Interviewer: What is the target?

Designer: A long-chain-fatty-acid--CoA ligase from an Ectothiorhodospiraceae bacterium, possibly just one domain of it. The binder is a nanobody, numbered sequentially along its chain.

Interviewer: The target sequence is: MTADGYTKIVDRKKDMILVSGFNVYPNEIEEVIASHPGVLECAVIGVDDAKSGEAVKAFIVRKDQNLAAEDVIKFCGTQLTAYKVPKQIEFRTGLPKTNVGKILRRELRDEKKAAAA

The starting nanobody is: EVQLVESGGGLVQPGGSLRLSCTTSTSRVLLYSAGWYRQAPGKQRELVASIDYFGKANYADSMKGRFTISRDNARNTVFLEMNNLTTEDTAVYYCNANLLLYRLRREDYWGQGTQVTVSS

Predicted structure:
Amino acid sequence: MTADGYTKIVDRKKDMILVSGFNVYPNEIEEVIASHPGVLECAVIGVDDAKSGEAVKAFIVRKDQNLAAEDVIKFCGTQLTAYKVPKQIEFRTGLPKTNVGKILRRELRDEKKAAAA
Amino acid sequence: EVQLVESGGGLVQPGGSLRLSCTTSTSRVLLYSAGWYRQAPGKQRELVASIDYFGKANYADSMKGRFTISRDNARNTVFLEMNNLTTEDTAVYYCNANLLLYRLRREDYWGQGTQVTVSS
Repeated sequence: MTADGYTKIVDRKKDMILVSGFNVYPNEIEEVIASHPGVLECAVIGVDDAKSGEAVKAFIVRKDQNLAAEDVIKFCGTQLTAYKVPKQIEFRTGLPKTNVGKILRRELRDEKKAAAA
Repeated sequence: EVQLVESGGGLVQPGGSLRLSCTTSTSRVLLYSAGWYRQAPGKQRELVASIDYFGKANYADSMKGRFTISRDNARNTVFLEMNNLTTEDTAVYYCNANLLLYRLRREDYWGQGTQVTVSS
């Protein structure tokens, strides 16, 4: 990969979220969420949504254990267009990762599909 | 334009108390860290207290025990509670804050200052 970290910014087309016909890329949302001082790490996926086709869901590992979902949503609203702001927030103690530390969004998507079934 | 708005200064007798407030002019920023500074006539501006996002405070040695800095993140507000004031505390008090702005920009802002006068 490039020495400047460029690859970690670029999202794959398969990770794209389609919210009411708008393309939403997880990396853009993740960059915003991760900039909140109360967030240790995060991952963003699309989930099925009856009204918009898909909706944005964020999984967050907190630095600040008092951080609430509404705090994250408010913060995202200061940085992002409304349709890109997470509709769902799930706090976790950790996220699934590869052996080199890359977050595995596929495992999060698969987890939610299994739970909905 | 984003501004820091200070309030709570004024005239108080020795031994009295004041509570200073500093609030961002808009809710569309995040108050990352903040501090209070003061400048007496003919003196250099000096740090009084600072506070990080998590509420961890640092005080100049001469201020410990009399002054308390705190923050209310929901209101983007920082406070300085000043007790047992003396004439030596007379100064203009300035709020300084590091704000996280649109496009994830972090910038330092200064308030216009609020006068504190301790006098009989």

Where is the site?

Designer: It spans two helical stretches of the target, around Ser35 and from Lys74 to Gln79, plus loops carrying His36, Pro37, Lys63 and Asp64. Every structure and outcome here is a computed prediction, with no experiment behind it.

Interviewer: The first trial is R103Q, in CDR3. The binder's Arg103 makes a backbone hydrogen bond to the target's Gln79. What happens?

Designer: There is a large predicted loss, and no reliable binding pose emerges. Glutamine could make the same backbone bond, so that contact doesn't explain it.

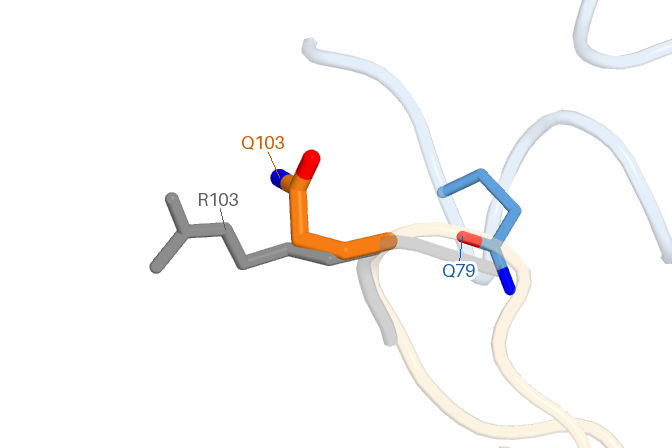
R103Q overlaid on the parent's pose near Gln79, with the old side chain gray, the new one orange and target residues blue. Dashes in these pictures mark polar contacts in a single prediction; a bond that most other predictions lack is treated as absent in the text.

Interviewer: Next come Y53G and L100I together. Tyr53 in CDR2 rests on the target's His36 and Pro37, and Leu100 in CDR3 on its Phe75.

Designer: Predicted binding is sharply reduced, with no settled pose. Glycine removes a whole ring from the His36 and Pro37 surface, a plausible cause, though this trial cannot separate the two mutations.

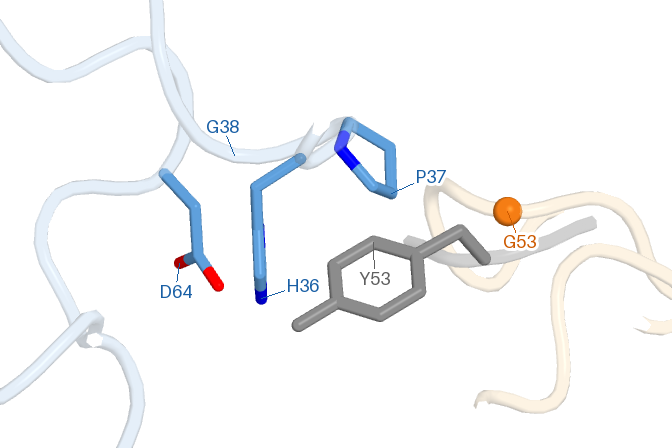
Y53G overlaid on the parent's pose, by the target's His36, Pro37 and Asp64.

Interviewer: What about L104G? Leu104 lies against the target's Ser35 and Gln79, with a backbone hydrogen bond to the latter.

Designer: It is predicted to destabilize the complex badly, leaving the nanobody's position uncertain. Glycine probably both empties the space leucine fills and loosens the backbone that meets Gln79.

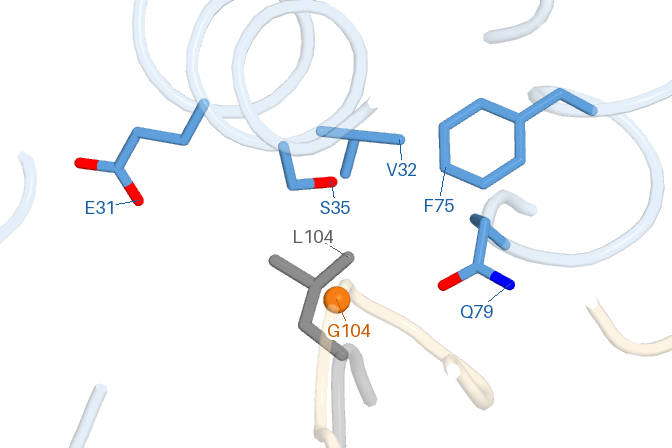
L104G among the target's Val32, Ser35, Phe75 and Gln79.

Interviewer: And R103G with L104I, changing two neighbours that both bond to Gln79 through the backbone?

Designer: Another large predicted loss, without a dependable pose. Glycine adds flexibility and isoleucine branches close to the backbone, so either might disturb this stretch.

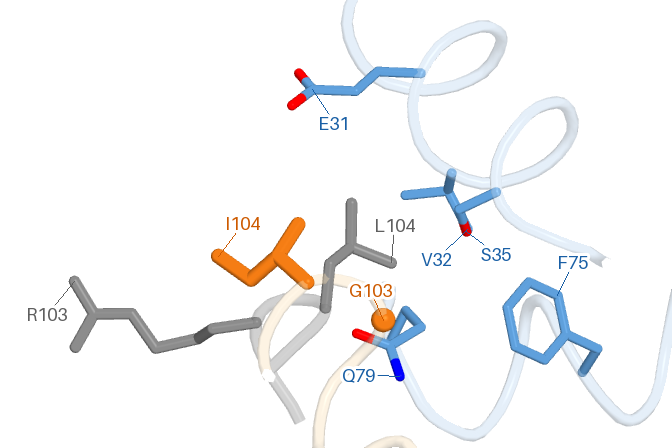
R103G and L104I overlaid on the parent's pose, near the target's Ser35, Phe75 and Gln79.

Interviewer: F54A alters the CDR2 residue that leans on the target's Lys63 and Asp64.

Designer: That is predicted to impair binding severely, and no convincing complex forms. A ring can cover the hydrocarbon parts of charged residues, which alanine is presumably too short to do.

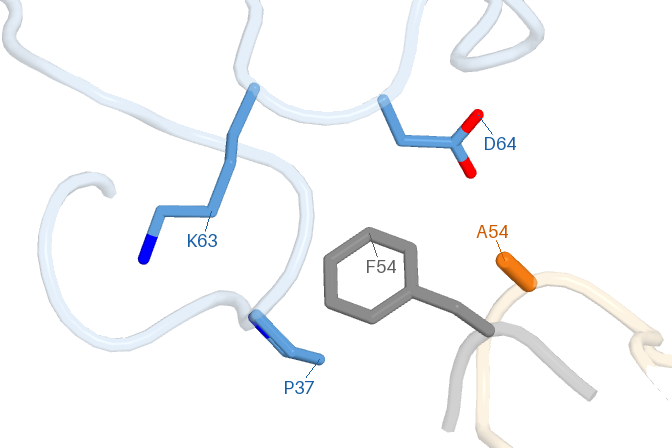
F54A beside the target's Pro37, Lys63 and Asp64.

Interviewer: In CDR1, Arg28 hydrogen-bonds to the backbone of the target's Gly77. How does R28Q fare?

Designer: Predicted binding is essentially unchanged. Gln28 only grazes Gly77 and Thr78, which suggests the hydrogen bond contributes little. The starting design remains the parent sequence.

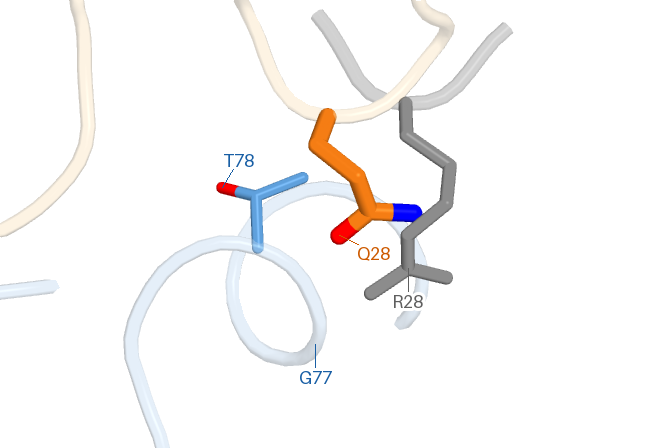
R28Q next to the target's Gly77 and Thr78.

Interviewer: Then S27F, where the serine just brushes the target's Lys74 and Thr78.

Designer: This brings a predicted gain and is carried into the parent sequence. Phe27 touches the same residues just as lightly, so the contacts offer no explanation. An effect on the shape of CDR1 is one possibility.

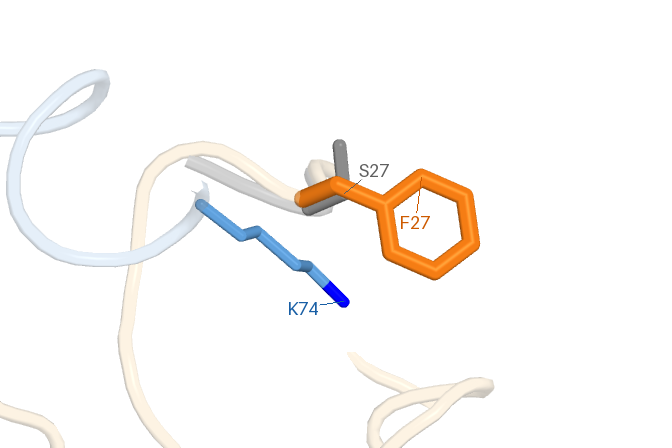
S27F near the target's Lys74.

Interviewer: V29L changes a CDR1 residue with no consistent contact with the target.

Designer: Predicted binding falls steeply, and the pose becomes unreliable. No lost contact accounts for that. Valine may support the loop from within, in a way the longer leucine cannot.

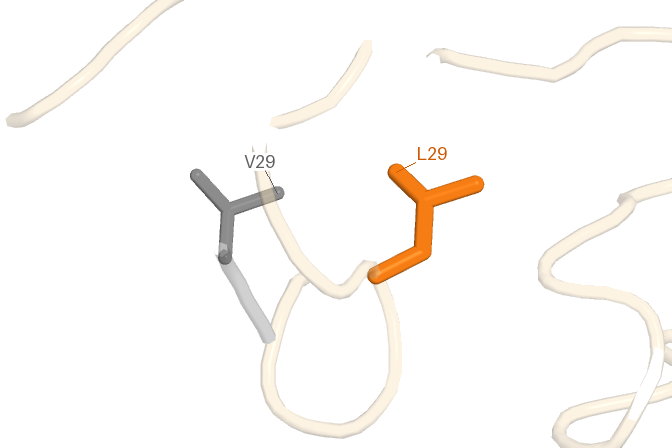
V29L overlaid on the parent's pose, with no target residue close enough to draw.

Interviewer: What of R28S with Y32F? Arg28 now only skims the target's Gly77 and Thr78, while Tyr32 sits against Pro37.

Designer: The pair is predicted to destabilize the complex greatly, with no trustworthy pose. Since position 28 accepts glutamine, I suspect the missing Tyr32 hydroxyl, but serine could behave differently and neither mutation is tried alone.

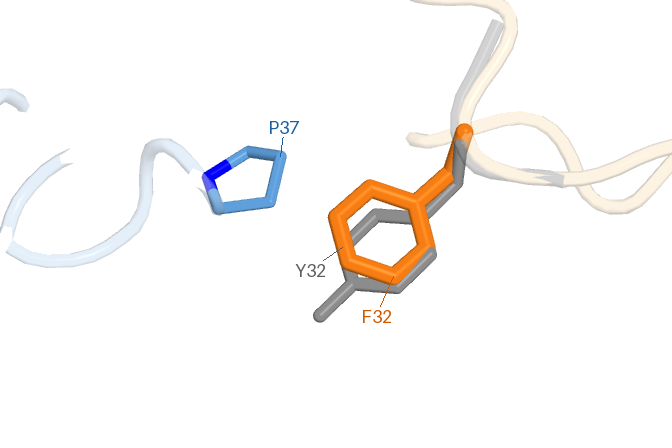
Y32F overlaid on the parent's pose, beside the target's Pro37.

Interviewer: Now L30F and R103S. Leu30 touches the target's His36, Pro37 and Phe75, and Arg103 has its backbone bond to Gln79.

Designer: The predicted loss is large, and the nanobody finds no clear placement. Phenylalanine may crowd a space that fits leucine, but replacing Arg103 is already costly with glutamine, so the cause is ambiguous.

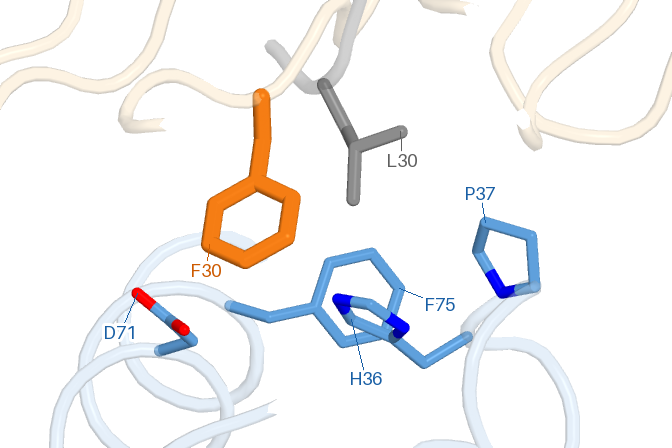
L30F among the target's His36, Pro37, Asp71 and Phe75.

Interviewer: Y53W comes with L100I. In this parent, Tyr53 contacts the target's His36, Pro37 and Asp64, hydrogen-bonding to Asp64, and Leu100 meets Phe75.

Designer: Together they are predicted to improve binding, and both join the parent sequence. Trp53 stays on His36 and Pro37 and keeps a hydrogen bond to Asp64. Ile100 still meets Phe75, which the binder's Leu104 now reaches too. Tryptophan's broad ring and NH donor may suit this patch, though the credit can't be divided. Isoleucine is evidently tolerated here, pointing to glycine as the trouble in the earlier pairing.

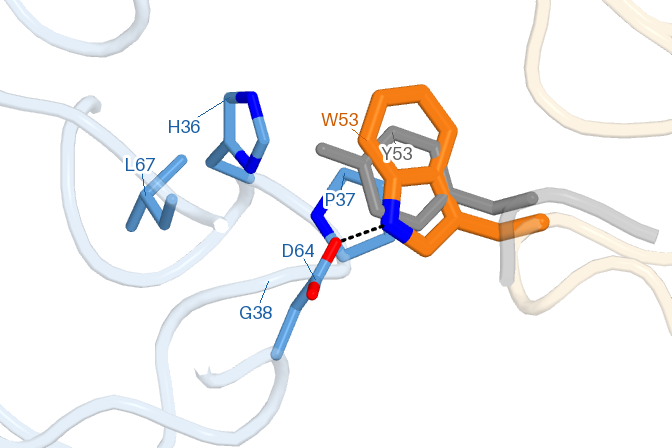
Y53W by the target's His36, Pro37, Gly38 and Asp64.

Interviewer: How about Y32H with F54E, replacing one ring on the target's Pro37 and another on Lys63 and Asp64?

Designer: Predicted binding is greatly reduced, and no firm pose remains. Glutamate puts a negative charge near Asp64, and histidine offers Pro37 a smaller, more polar ring. Either could be responsible.

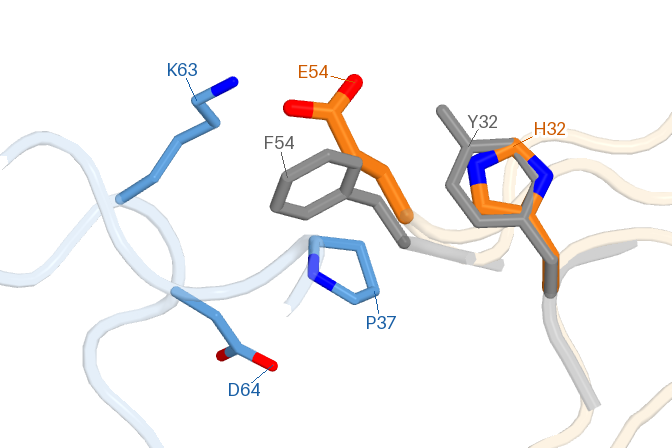
Y32H and F54E overlaid on the parent's pose, near the target's Pro37, Lys63 and Asp64.

Interviewer: F54Y adds a hydroxyl to that ring lying on Lys63 and Asp64.

Designer: It is far inferior by the score. Yet Tyr54 keeps both contacts and adds a hydrogen bond to the backbone of the target's Pro37, so the contacts don't explain the result. Perhaps accommodating the hydroxyl costs more than its bond returns.

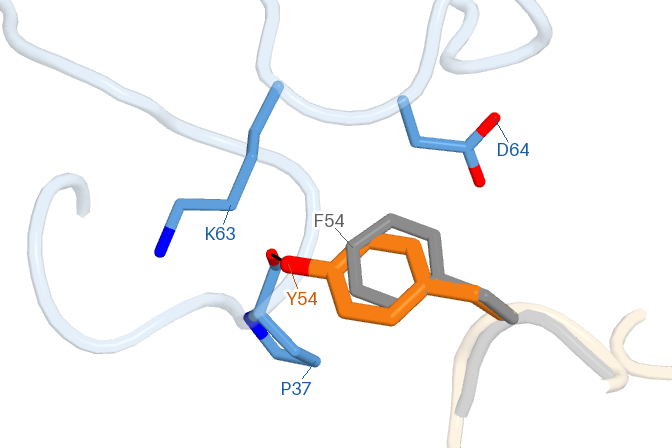
F54Y beside the target's Pro37, Lys63 and Asp64.

Interviewer: In CDR3, Tyr102 lies against the target's Gln79. What does Y102I do?

Designer: It is predicted to impair binding. Ile102 makes only glancing contact with Thr78 and Gln79. A flat ring probably covers the glutamine better than a branched chain does.

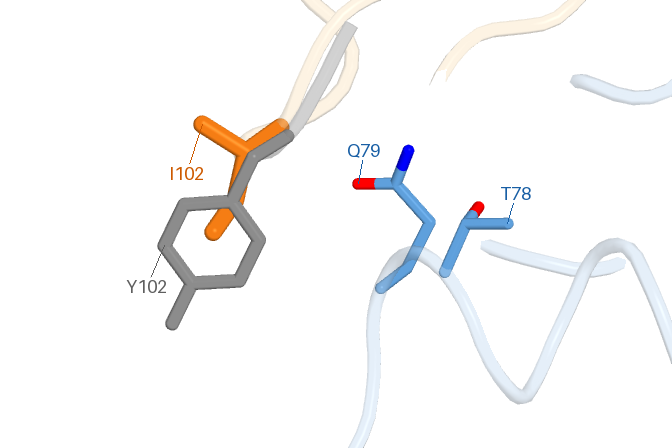
Y102I near the target's Thr78 and Gln79.

Interviewer: And Y102I combined with R103Y, so that both the ring on Gln79 and its backbone-bonded neighbour change?

Designer: Here the predicted loss is large, with no credible pose. It exceeds that of Y102I alone, suggesting that losing Arg103 adds harm, although its backbone contact doesn't show why.

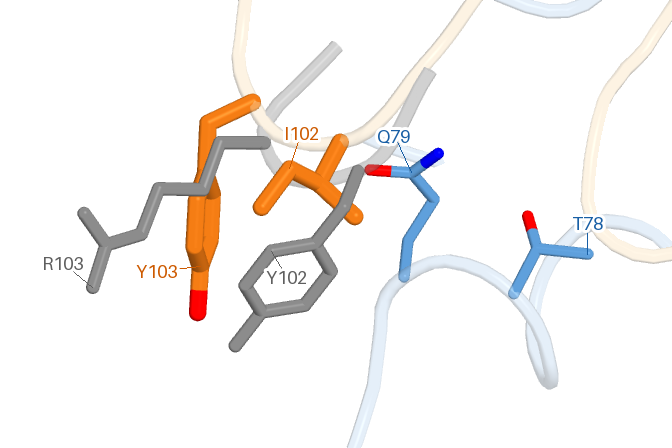
Y102I and R103Y overlaid on the parent's pose, near the target's Thr78 and Gln79.

Interviewer: What if the tyrosine on Gln79 becomes leucine, in Y102L?

Designer: Predicted binding is reduced. Like isoleucine, Leu102 scarcely reaches Thr78 and Gln79, so hydrophobicity alone seems unable to replace the ring.

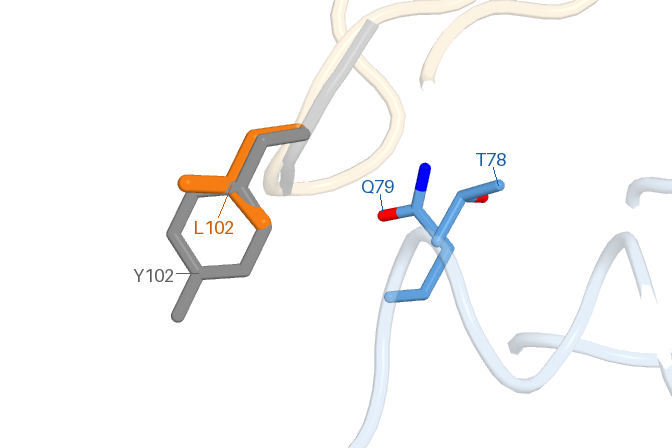
Y102L near the target's Thr78 and Gln79.

Interviewer: Then L104F. Leu104 now nestles against the target's Ser35, Phe75 and Gln79, keeping its backbone bond to Gln79.

Designer: The mutation is predicted to destabilize the complex strongly, and the pose is no longer well defined. With glycine also faring badly, the space appears to need a medium-sized side chain.

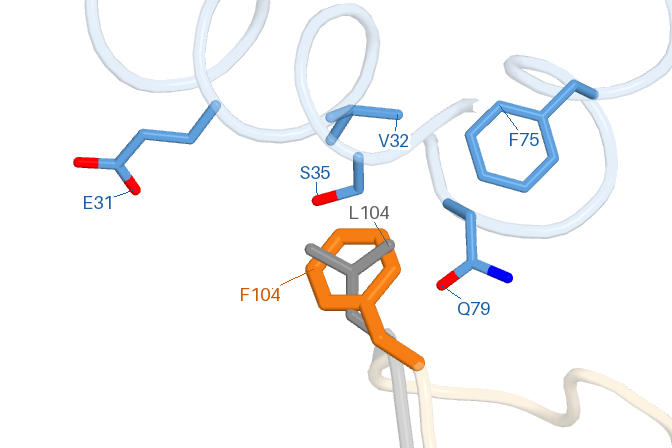
L104F among the target's Val32, Ser35, Phe75 and Gln79.

Interviewer: And Y102S, putting a small polar residue where the ring meets Gln79?

Designer: That gives a large predicted loss and no reliable pose. Serine does worse than leucine or isoleucine, which suggests that bulk gives partial support and that a hydroxyl by itself is not enough.

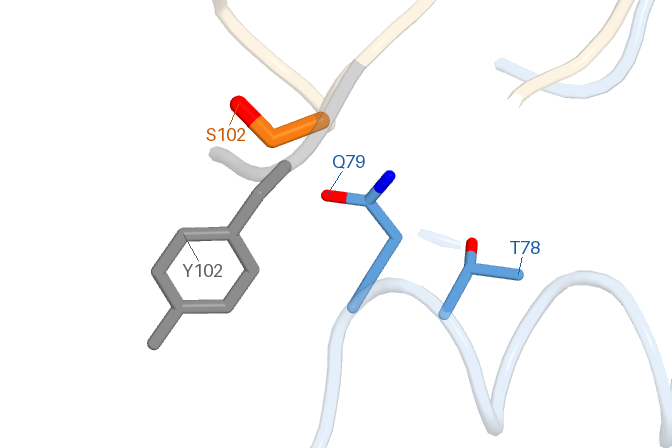
Y102S overlaid on the parent's pose, near the target's Thr78 and Gln79.

Interviewer: Which design comes out best overall?

Designer: The one carrying S27F, Y53W and L100I. It shows a large predicted gain over the start, with moderate confidence in the modelled interface. Its sequence is: EVQLVESGGGLVQPGGSLRLSCTTSTFRVLLYSAGWYRQAPGKQRELVASIDWFGKANYADSMKGRFTISRDNARNTVFLEMNNLTTEDTAVYYCNANLILYRLRREDYWGQGTQVTVSS

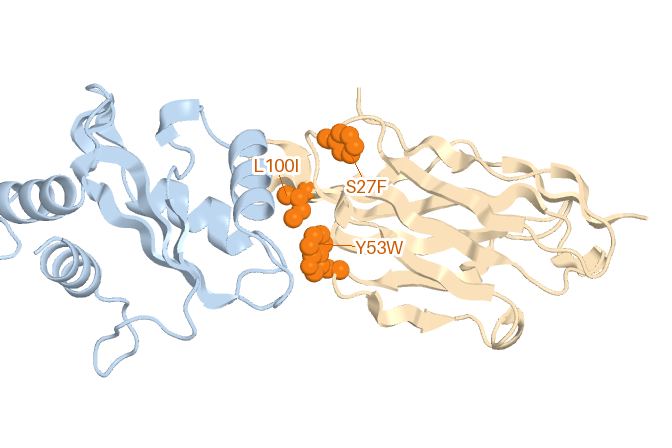
The final complex, with the target pale blue, the binder pale orange and side chains that differ from the start as orange spheres.

Interviewer: So what does this target want from a binder?

Designer: The predictions favor hydrophobic and aromatic cover over its His36, Pro37 and Phe75, supplied by the binder's Leu30, Tyr32, Trp53 and Ile100, though the evidence for those four comes from paired mutations. Position 53 also offers a hydrogen bond to the target's Asp64, and position 54 does best as phenylalanine against Lys63 and Asp64.

The target's Gln79 anchors CDR3 through backbone hydrogen bonds with the binder's Leu101, Arg103 and Leu104. There the predictions favor tyrosine at 102, arginine at 103 and leucine at 104. In CDR1 they prefer Phe27 and Val29 despite little or no target contact, while position 28 accepts glutamine.

They argue against shrinking the rings at 53, 54 and 102, making 104 much larger or smaller, replacing Arg103, or adding a hydroxyl at 54, even though it makes an extra hydrogen bond.